# Fitting a nanobody to NrdH

Our starting design is a nanobody that sits against a helix and the neighbouring loops of NrdH, a glutaredoxin-like protein from Bacilli. Every structure and every change in binding described here is computed, and none has been checked by experiment.

Target: MEVIVYSKSGCPECVFTKKFLEEENILYKEKRVDQNKAYLDEVIELGFSSLPVVKIGDQIFSGYQPDKLQTLV

Starting nanobody: QVQLQESGGGLVQAGGSLRLSCTTSGFTSESYFLSWFRQAPGEEREFVGRINYRGTVIRYADSVKGRFTISRDNAKNTFYLQMNSLKTEDTAVYYCAATDLLTDEEYWGQGTQVTVSS

The predicted pose of the binder on its target:
Amino acid sequence: MEVIVYSKSGCPECVFTKKFLEEENILYKEKRVDQNKAYLDEVIELGFSSLPVVKIGDQIFSGYQPDKLQTLV
Amino acid sequence: QVQLQESGGGLVQAGGSLRLSCTTSGFTSESYFLSWFRQAPGEEREFVGRINYRGTVIRYADSVKGRFTISRDNAKNTFYLQMNSLKTEDTAVYYCAATDLLTDEEYWGQGTQVTVSS
């Protein structure tokens, strides 16, 4: 199941989300929206107005949500 | 700098319609969202709806779905809130706001009063 984290610099919830995944040894791809306009456009067209945006297979949510991240553990 | 100005508020009978406008200026990127919020006396500010810069994604609060429509006119730098089937509980000061996804900066208009009478 593919895990994607859309993130940017200066984003505490992005840091918390990545820390959770790394501490639980969960592989993920990071898409830095502040370093690649294509990734920024992806988030905007998904309709999210804040970061991080996390995609777990078909599930997508925004913010640091450890209850949803726990489903991967 | 970024500026937002609401207009179009007023008094309307229940069941009626009203269109609010938000004139925008000073945006230099496509990373922002325009939102409508409202606040009734003694209540917290409530999200109404949001549209992205390109106008391709629009979201609404459940309380207004099917009755309110957000649109934009790029030529006029203006965003609209079309309010139909108005109810007395829609009475509030309506605010236009902008949030930049990259910087997290927020910008707010001064608000426009909408009063729905029975």

Numbering runs sequentially along each chain, without an antibody scheme. In the binder's CDR1, F33 rests on target I44, F48 and S49. CDR2 follows the target from D41 to G47, largely through polar contacts. In CDR3, L101 and L102 lie against a mostly hydrophobic patch, while their backbones and D104 engage target K8.

Mutations are always in the binder. Each variant is built on, and compared with, the best design so far, which we call the reference.

## Around the three binding loops

Does predicted binding get better or worse with V57T+L102D? Far worse. In the reference, V57 touches target E45 and G47, and L102 covers target V33, D34 and L40. The variant cannot be placed reliably. A carboxylate among hydrophobic residues and beside an aspartate is a plausible culprit, though neither mutation is tested alone.

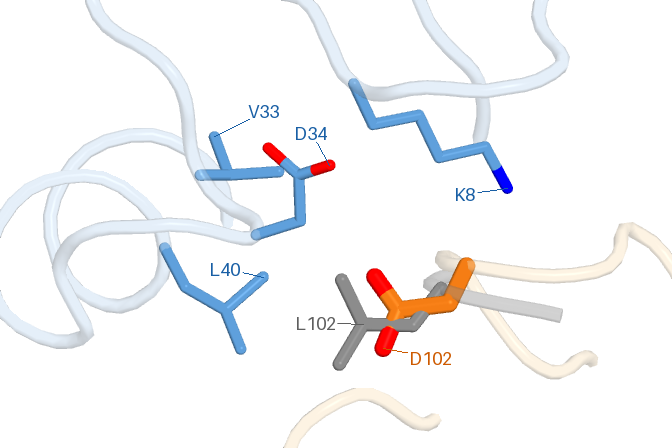
L102D beside target K8, V33, D34 and L40, with the old side chain gray, the new one orange and the target's residues blue. Throughout, dashed lines are the polar contacts of just the one model drawn; the description keeps to bonds found in a majority of the models.

Would leaving R50N+R54N out of the panel mean missing a better binder? No, it is predicted to bind about the same, and the reference stays. Binder position 50 trades contact with target S49 for a hydrogen bond to the G47 backbone, while position 54 loses both a salt bridge to target D41 and a like-charge encounter with K37. Other CDR2 contacts shift too, so gains and losses may cancel.

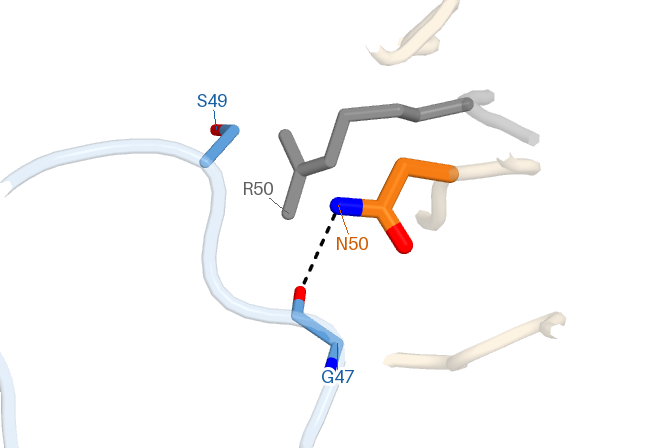
R50N with target G47 and S49.

Is R50Y+D104K expected to raise or lower affinity? To lower it. R50 normally touches target S49, and D104 pairs with target K8. No dependable pose emerges, so we can only infer that setting lysine against lysine is costly. The tyrosine may also contribute.

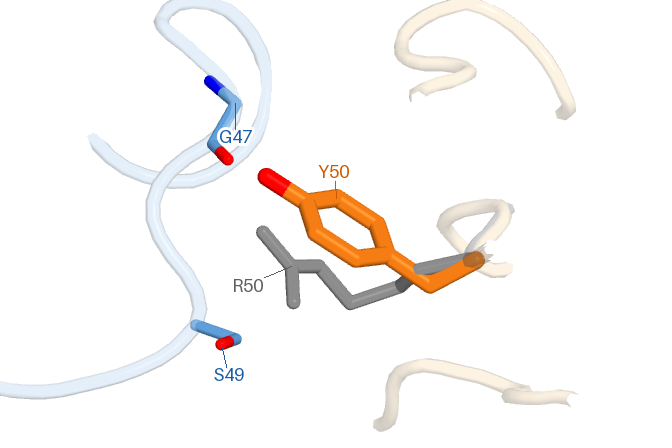
R50Y laid onto the earlier design's pose, near target G47 and S49.

Does T56L+T103Q bind more tightly than the reference? No, computed binding is far weaker. Leucine has no hydroxyl to continue T56's hydrogen bond to target E45, whereas T103 only grazes target K8. That makes position 56 the likelier cause, but the variant's placement is too uncertain to tell.

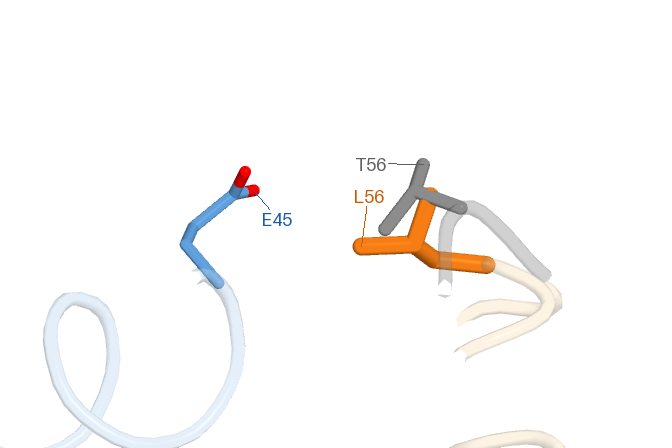
T56L beside target E45.

Is S31F+R50G an upgrade or a downgrade? A large predicted downgrade, with no trustworthy pose. A bulky ring replaces a serine that just reaches target L40 and I44, and glycine removes the side chain resting on target S49. Crowding, lost support or both could be responsible.

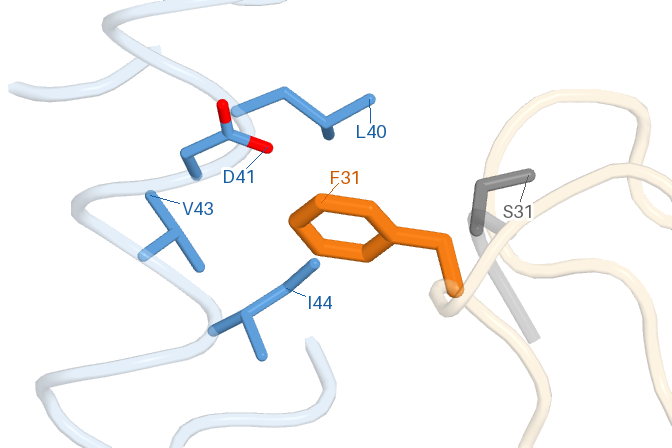
S31F with target L40, D41, V43 and I44.

## The target helix and the loop beyond it

Which way does binding move with R59Q+L101I? Most likely it improves, by the prediction, and both mutations enter the reference. Q59 keeps arginine's packing and hydrogen bond at target G47 but gives up the bond to the L46 backbone. I101 retains the backbone bond to target K8 and contact with S49 and S50, while leaving V43 and L51. The contacts mainly show losses, so they do not explain the gain.

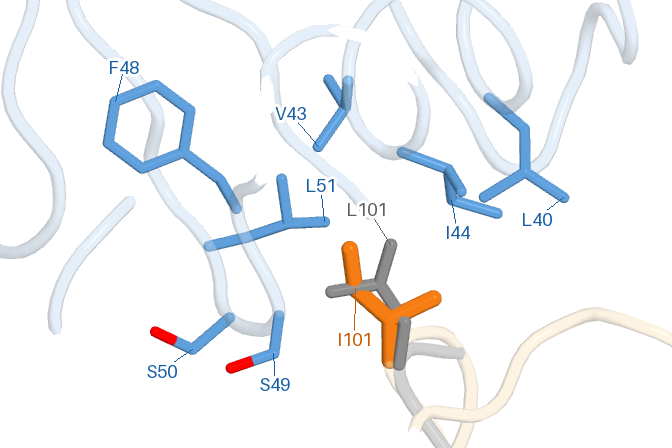
L101I among target L40, V43, I44, F48, S49, S50 and L51.

If we pass over V57K, do we miss a better binder? No, predicted binding declines. Valine rests on target E45, but lysine lies against G47 instead, and binder I101 picks up target L40. No salt bridge to the glutamate appears, a reminder that nearby opposite charges need not pair.

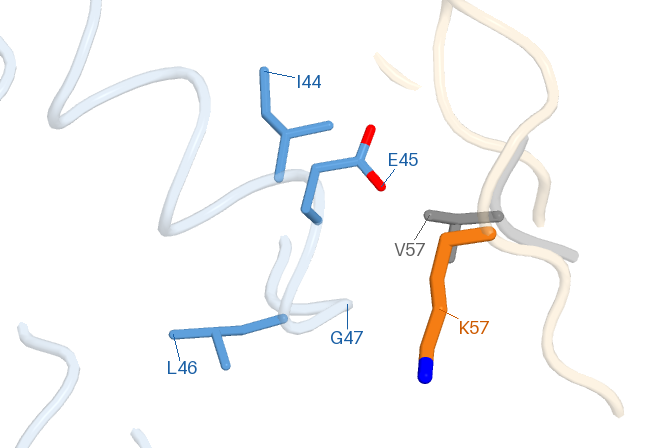
V57K with target I44, E45, L46 and G47.

Should we expect S31F+D104E to enhance or reduce affinity? The prediction is a reduction. F31 spreads across target K37, L40, D41 and I44, far beyond serine's reach, and E104 preserves the salt bridge to target K8. Yet binder I101 and L102 lose their backbone hydrogen bonds to that lysine, which may outweigh the new contacts along the helix.

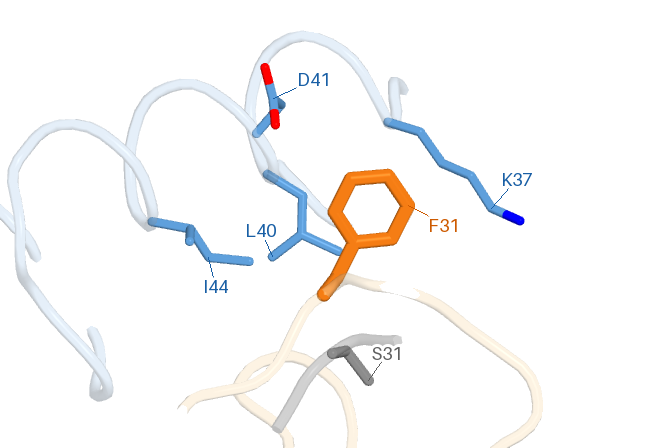
S31F with target K37, L40, D41 and I44.

Does F33W+V57K hold the target more tightly than the reference? Yes, as modelled, and it becomes the reference. Like phenylalanine, W33 covers target I44 and S49, but its ring NH can donate a hydrogen bond, and it now bonds to the F48 backbone. K57 bonds to the backbone of target E45, and binder R50 to that of G47. Since V57K alone is unfavorable, tryptophan probably drives the gain, directly or by helping the lysine settle.

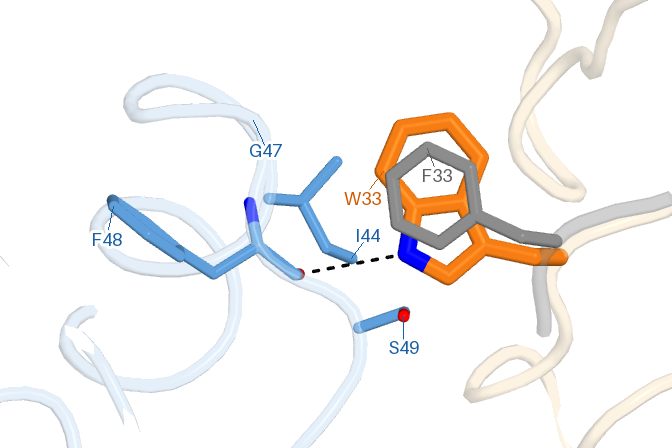
F33W with target I44, G47, F48 and S49.

## The centre and rim of the interface

Would you call R54H+I101W a step up or a step down? It is a long step down in predicted binding, and the variant finds no convincing position. Histidine is unlikely to sustain R54's salt bridge to target D41. Tryptophan may also be too large for I101's place among target L40, I44 and S49.

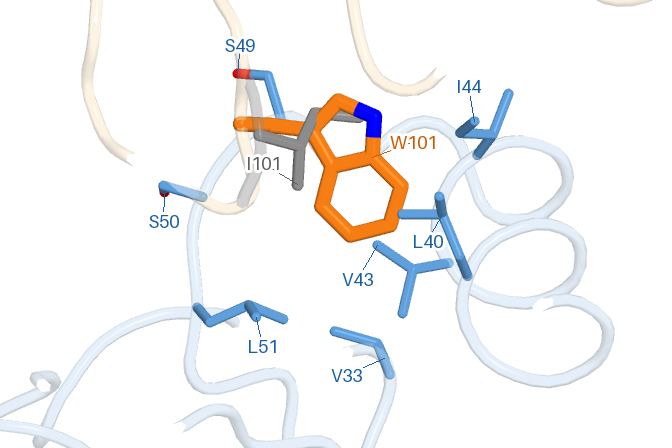
I101W laid onto the earlier design's pose, with target V33, L40, V43, I44, S49, S50 and L51.

Is binding better or worse with E30D? Neither, in the prediction, so we keep the reference. Glutamate only brushes target K37 here, while the shorter aspartate forms a salt bridge with it. An ion pair at the rim competes with water, which may be why it adds so little.

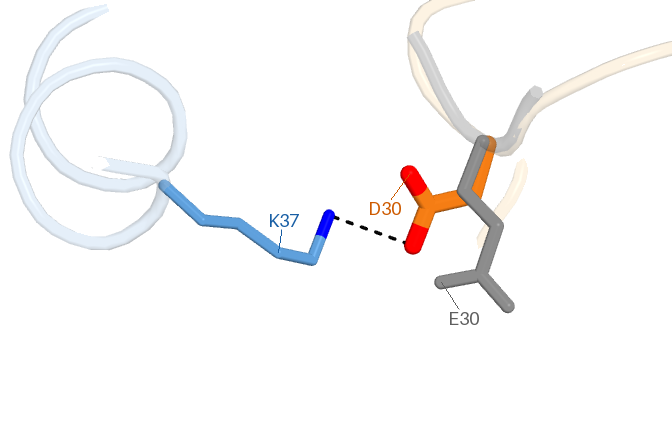
E30D beside target K37.

Would skipping I58P cost us a better binder? No, it is expected to bind less well. Neither side chain makes lasting contact with the target, but binder W33 leaves target I44, and binder R50 swaps its bond to target G47 for contact with S49. Proline restricts the backbone and lacks an amide hydrogen, so it may distort the support beneath the contact residues.

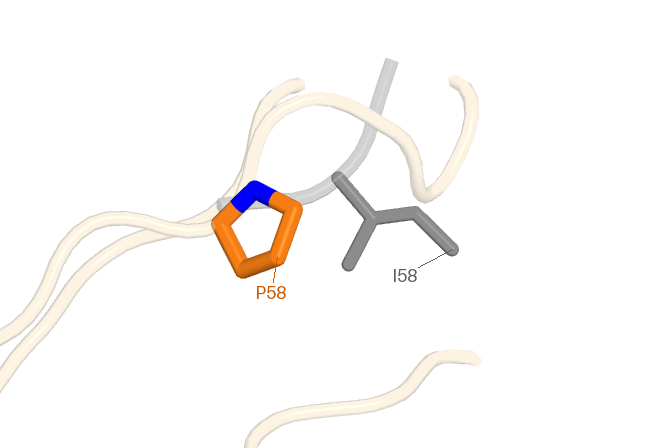
I58P, with no target residue close enough to be drawn.

Is N52S expected to strengthen or weaken binding? To strengthen it, and the mutation joins the reference. Asparagine presses against target I44, whereas serine scarcely reaches it. Less contact does not itself explain a gain, but a smaller residue may let neighbours such as binder W33 sit more comfortably.

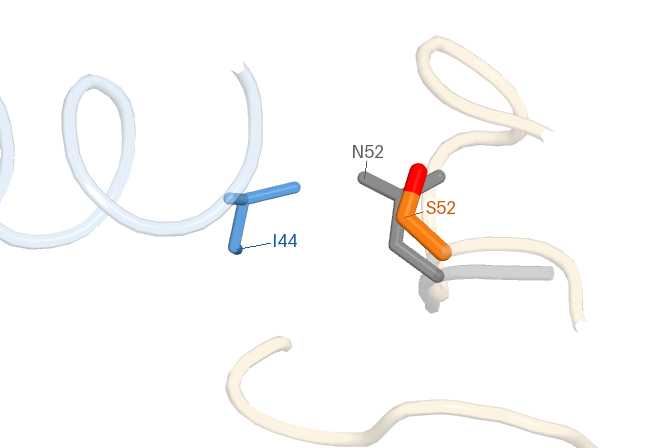
N52S beside target I44.

## Binder positions 33 and 101 and their neighbours

Does S31F+I101W bind more tightly than this reference? No, predicted binding is far weaker, and the pose is unresolved. S31 lightly touches target L40, and I101 fits against L40, I44 and S49. Large rings at both positions may crowd the same face of the helix.

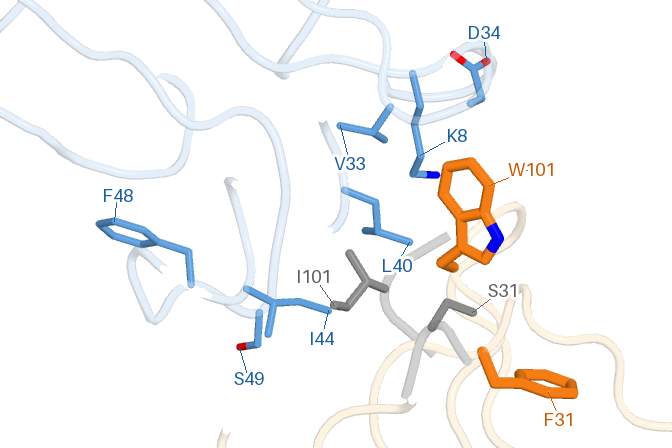
S31F+I101W with target K8, V33, D34, L40, I44, F48 and S49.

Is W33V+I101Y an upgrade or a downgrade? A steep downgrade in the calculation, with no reliable placement. Valine can neither match W33's spread over target I44, G47, F48 and S49 nor supply its hydrogen bond. Tyrosine, meanwhile, needs more room than isoleucine. Either could account for the loss.

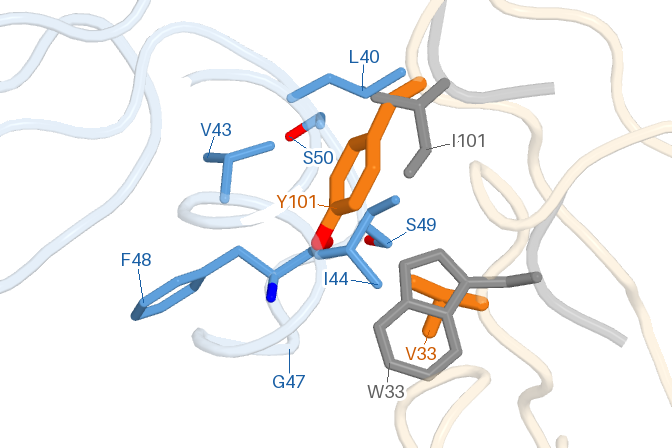
W33V+I101Y with target L40, V43, I44, G47, F48, S49 and S50.

Does binding get worse or better with Q59R+T103R? Far worse, by the prediction. Q59 bonds to target G47 and T103 skims target K8, but neither arginine holds a steady contact. Binder I101 also loses its bond to target K8, as do binder E30 and R50 their links to target K37 and S49. R59 does engage the target in the starting design, so its behaviour seems to depend on its surroundings.

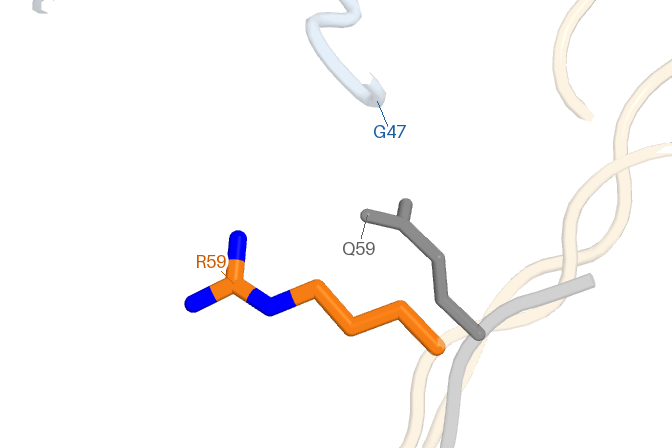
Q59R beside target G47.

Would a panel without W33L+T56H be missing a better binder? No, computed binding falls sharply. Of tryptophan's target contacts, L33 keeps only S49, and H56 merely brushes target I44 and E45, without threonine's hydrogen bond. Binder R50 also loses its bonds to target G47 and S49, suggesting that the whole patch loosens.

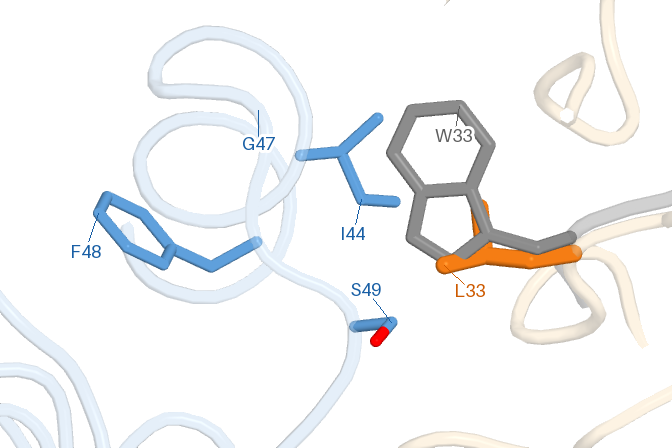
W33L with target I44, G47, F48 and S49.

Is W33F+K57P expected to enhance or reduce affinity? To reduce it greatly. F33 covers the same target residues as tryptophan but cannot bond to the F48 backbone. Proline gives up K57's bond to target E45, and binder T56 loses its own. Similar ring coverage apparently cannot make up for the missing hydrogen bonds and a possibly distorted CDR2.

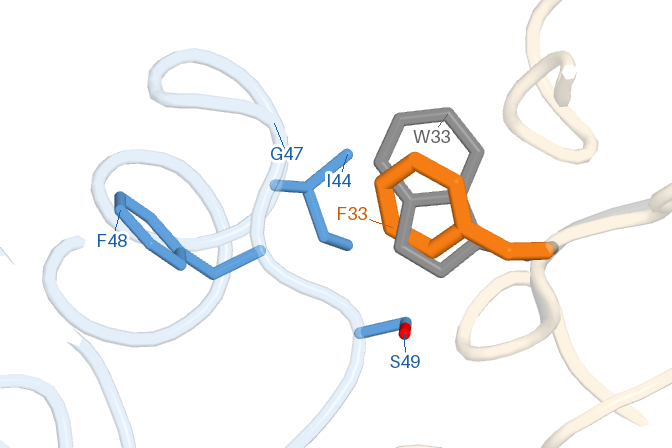
W33F with target I44, G47, F48 and S49.

## The interface as a whole

The best design carries F33W+N52S+V57K+R59Q+L101I. It is predicted to bind far better than the start, and its interface is modelled with confidence.

Final nanobody: QVQLQESGGGLVQAGGSLRLSCTTSGFTSESYWLSWFRQAPGEEREFVGRISYRGTKIQYADSVKGRFTISRDNAKNTFYLQMNSLKTEDTAVYYCAATDILTDEEYWGQGTQVTVSS

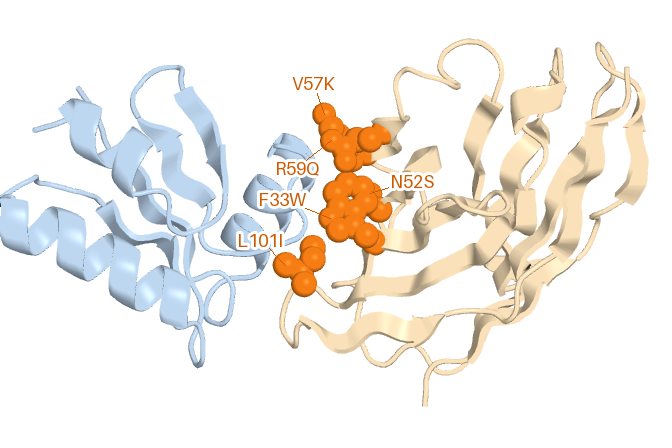
The final complex, with the target pale blue, the binder pale orange and the side chains that differ from the start as orange spheres.

What, then, does NrdH want from a binder? The predictions favor a broad ring that can donate a hydrogen bond at binder position 33, where tryptophan covers target I44 and the G47 to S49 loop. Around it they favor polar partners, especially for the target's exposed backbone: T56 and K57 at target E45, and R50 and Q59 at target G47. Serine is preferred to the larger asparagine at binder position 52.

In CDR3, they favor medium-sized aliphatic side chains, with I101 and L102 meeting around target L40, their backbones bonded to target K8, and the acidic D104 paired with the same lysine. Salt bridges at the rim, from binder positions 30 and 54, appear to matter less.

The predictions argue against proline at binder position 58. With less certainty, because these mutations come in pairs, they also disfavor proline at 57, large rings at 31 or 101, aliphatic residues at 33, loss of the hydroxyl at 56, an acid at 102, and positive charge at 103 or 104.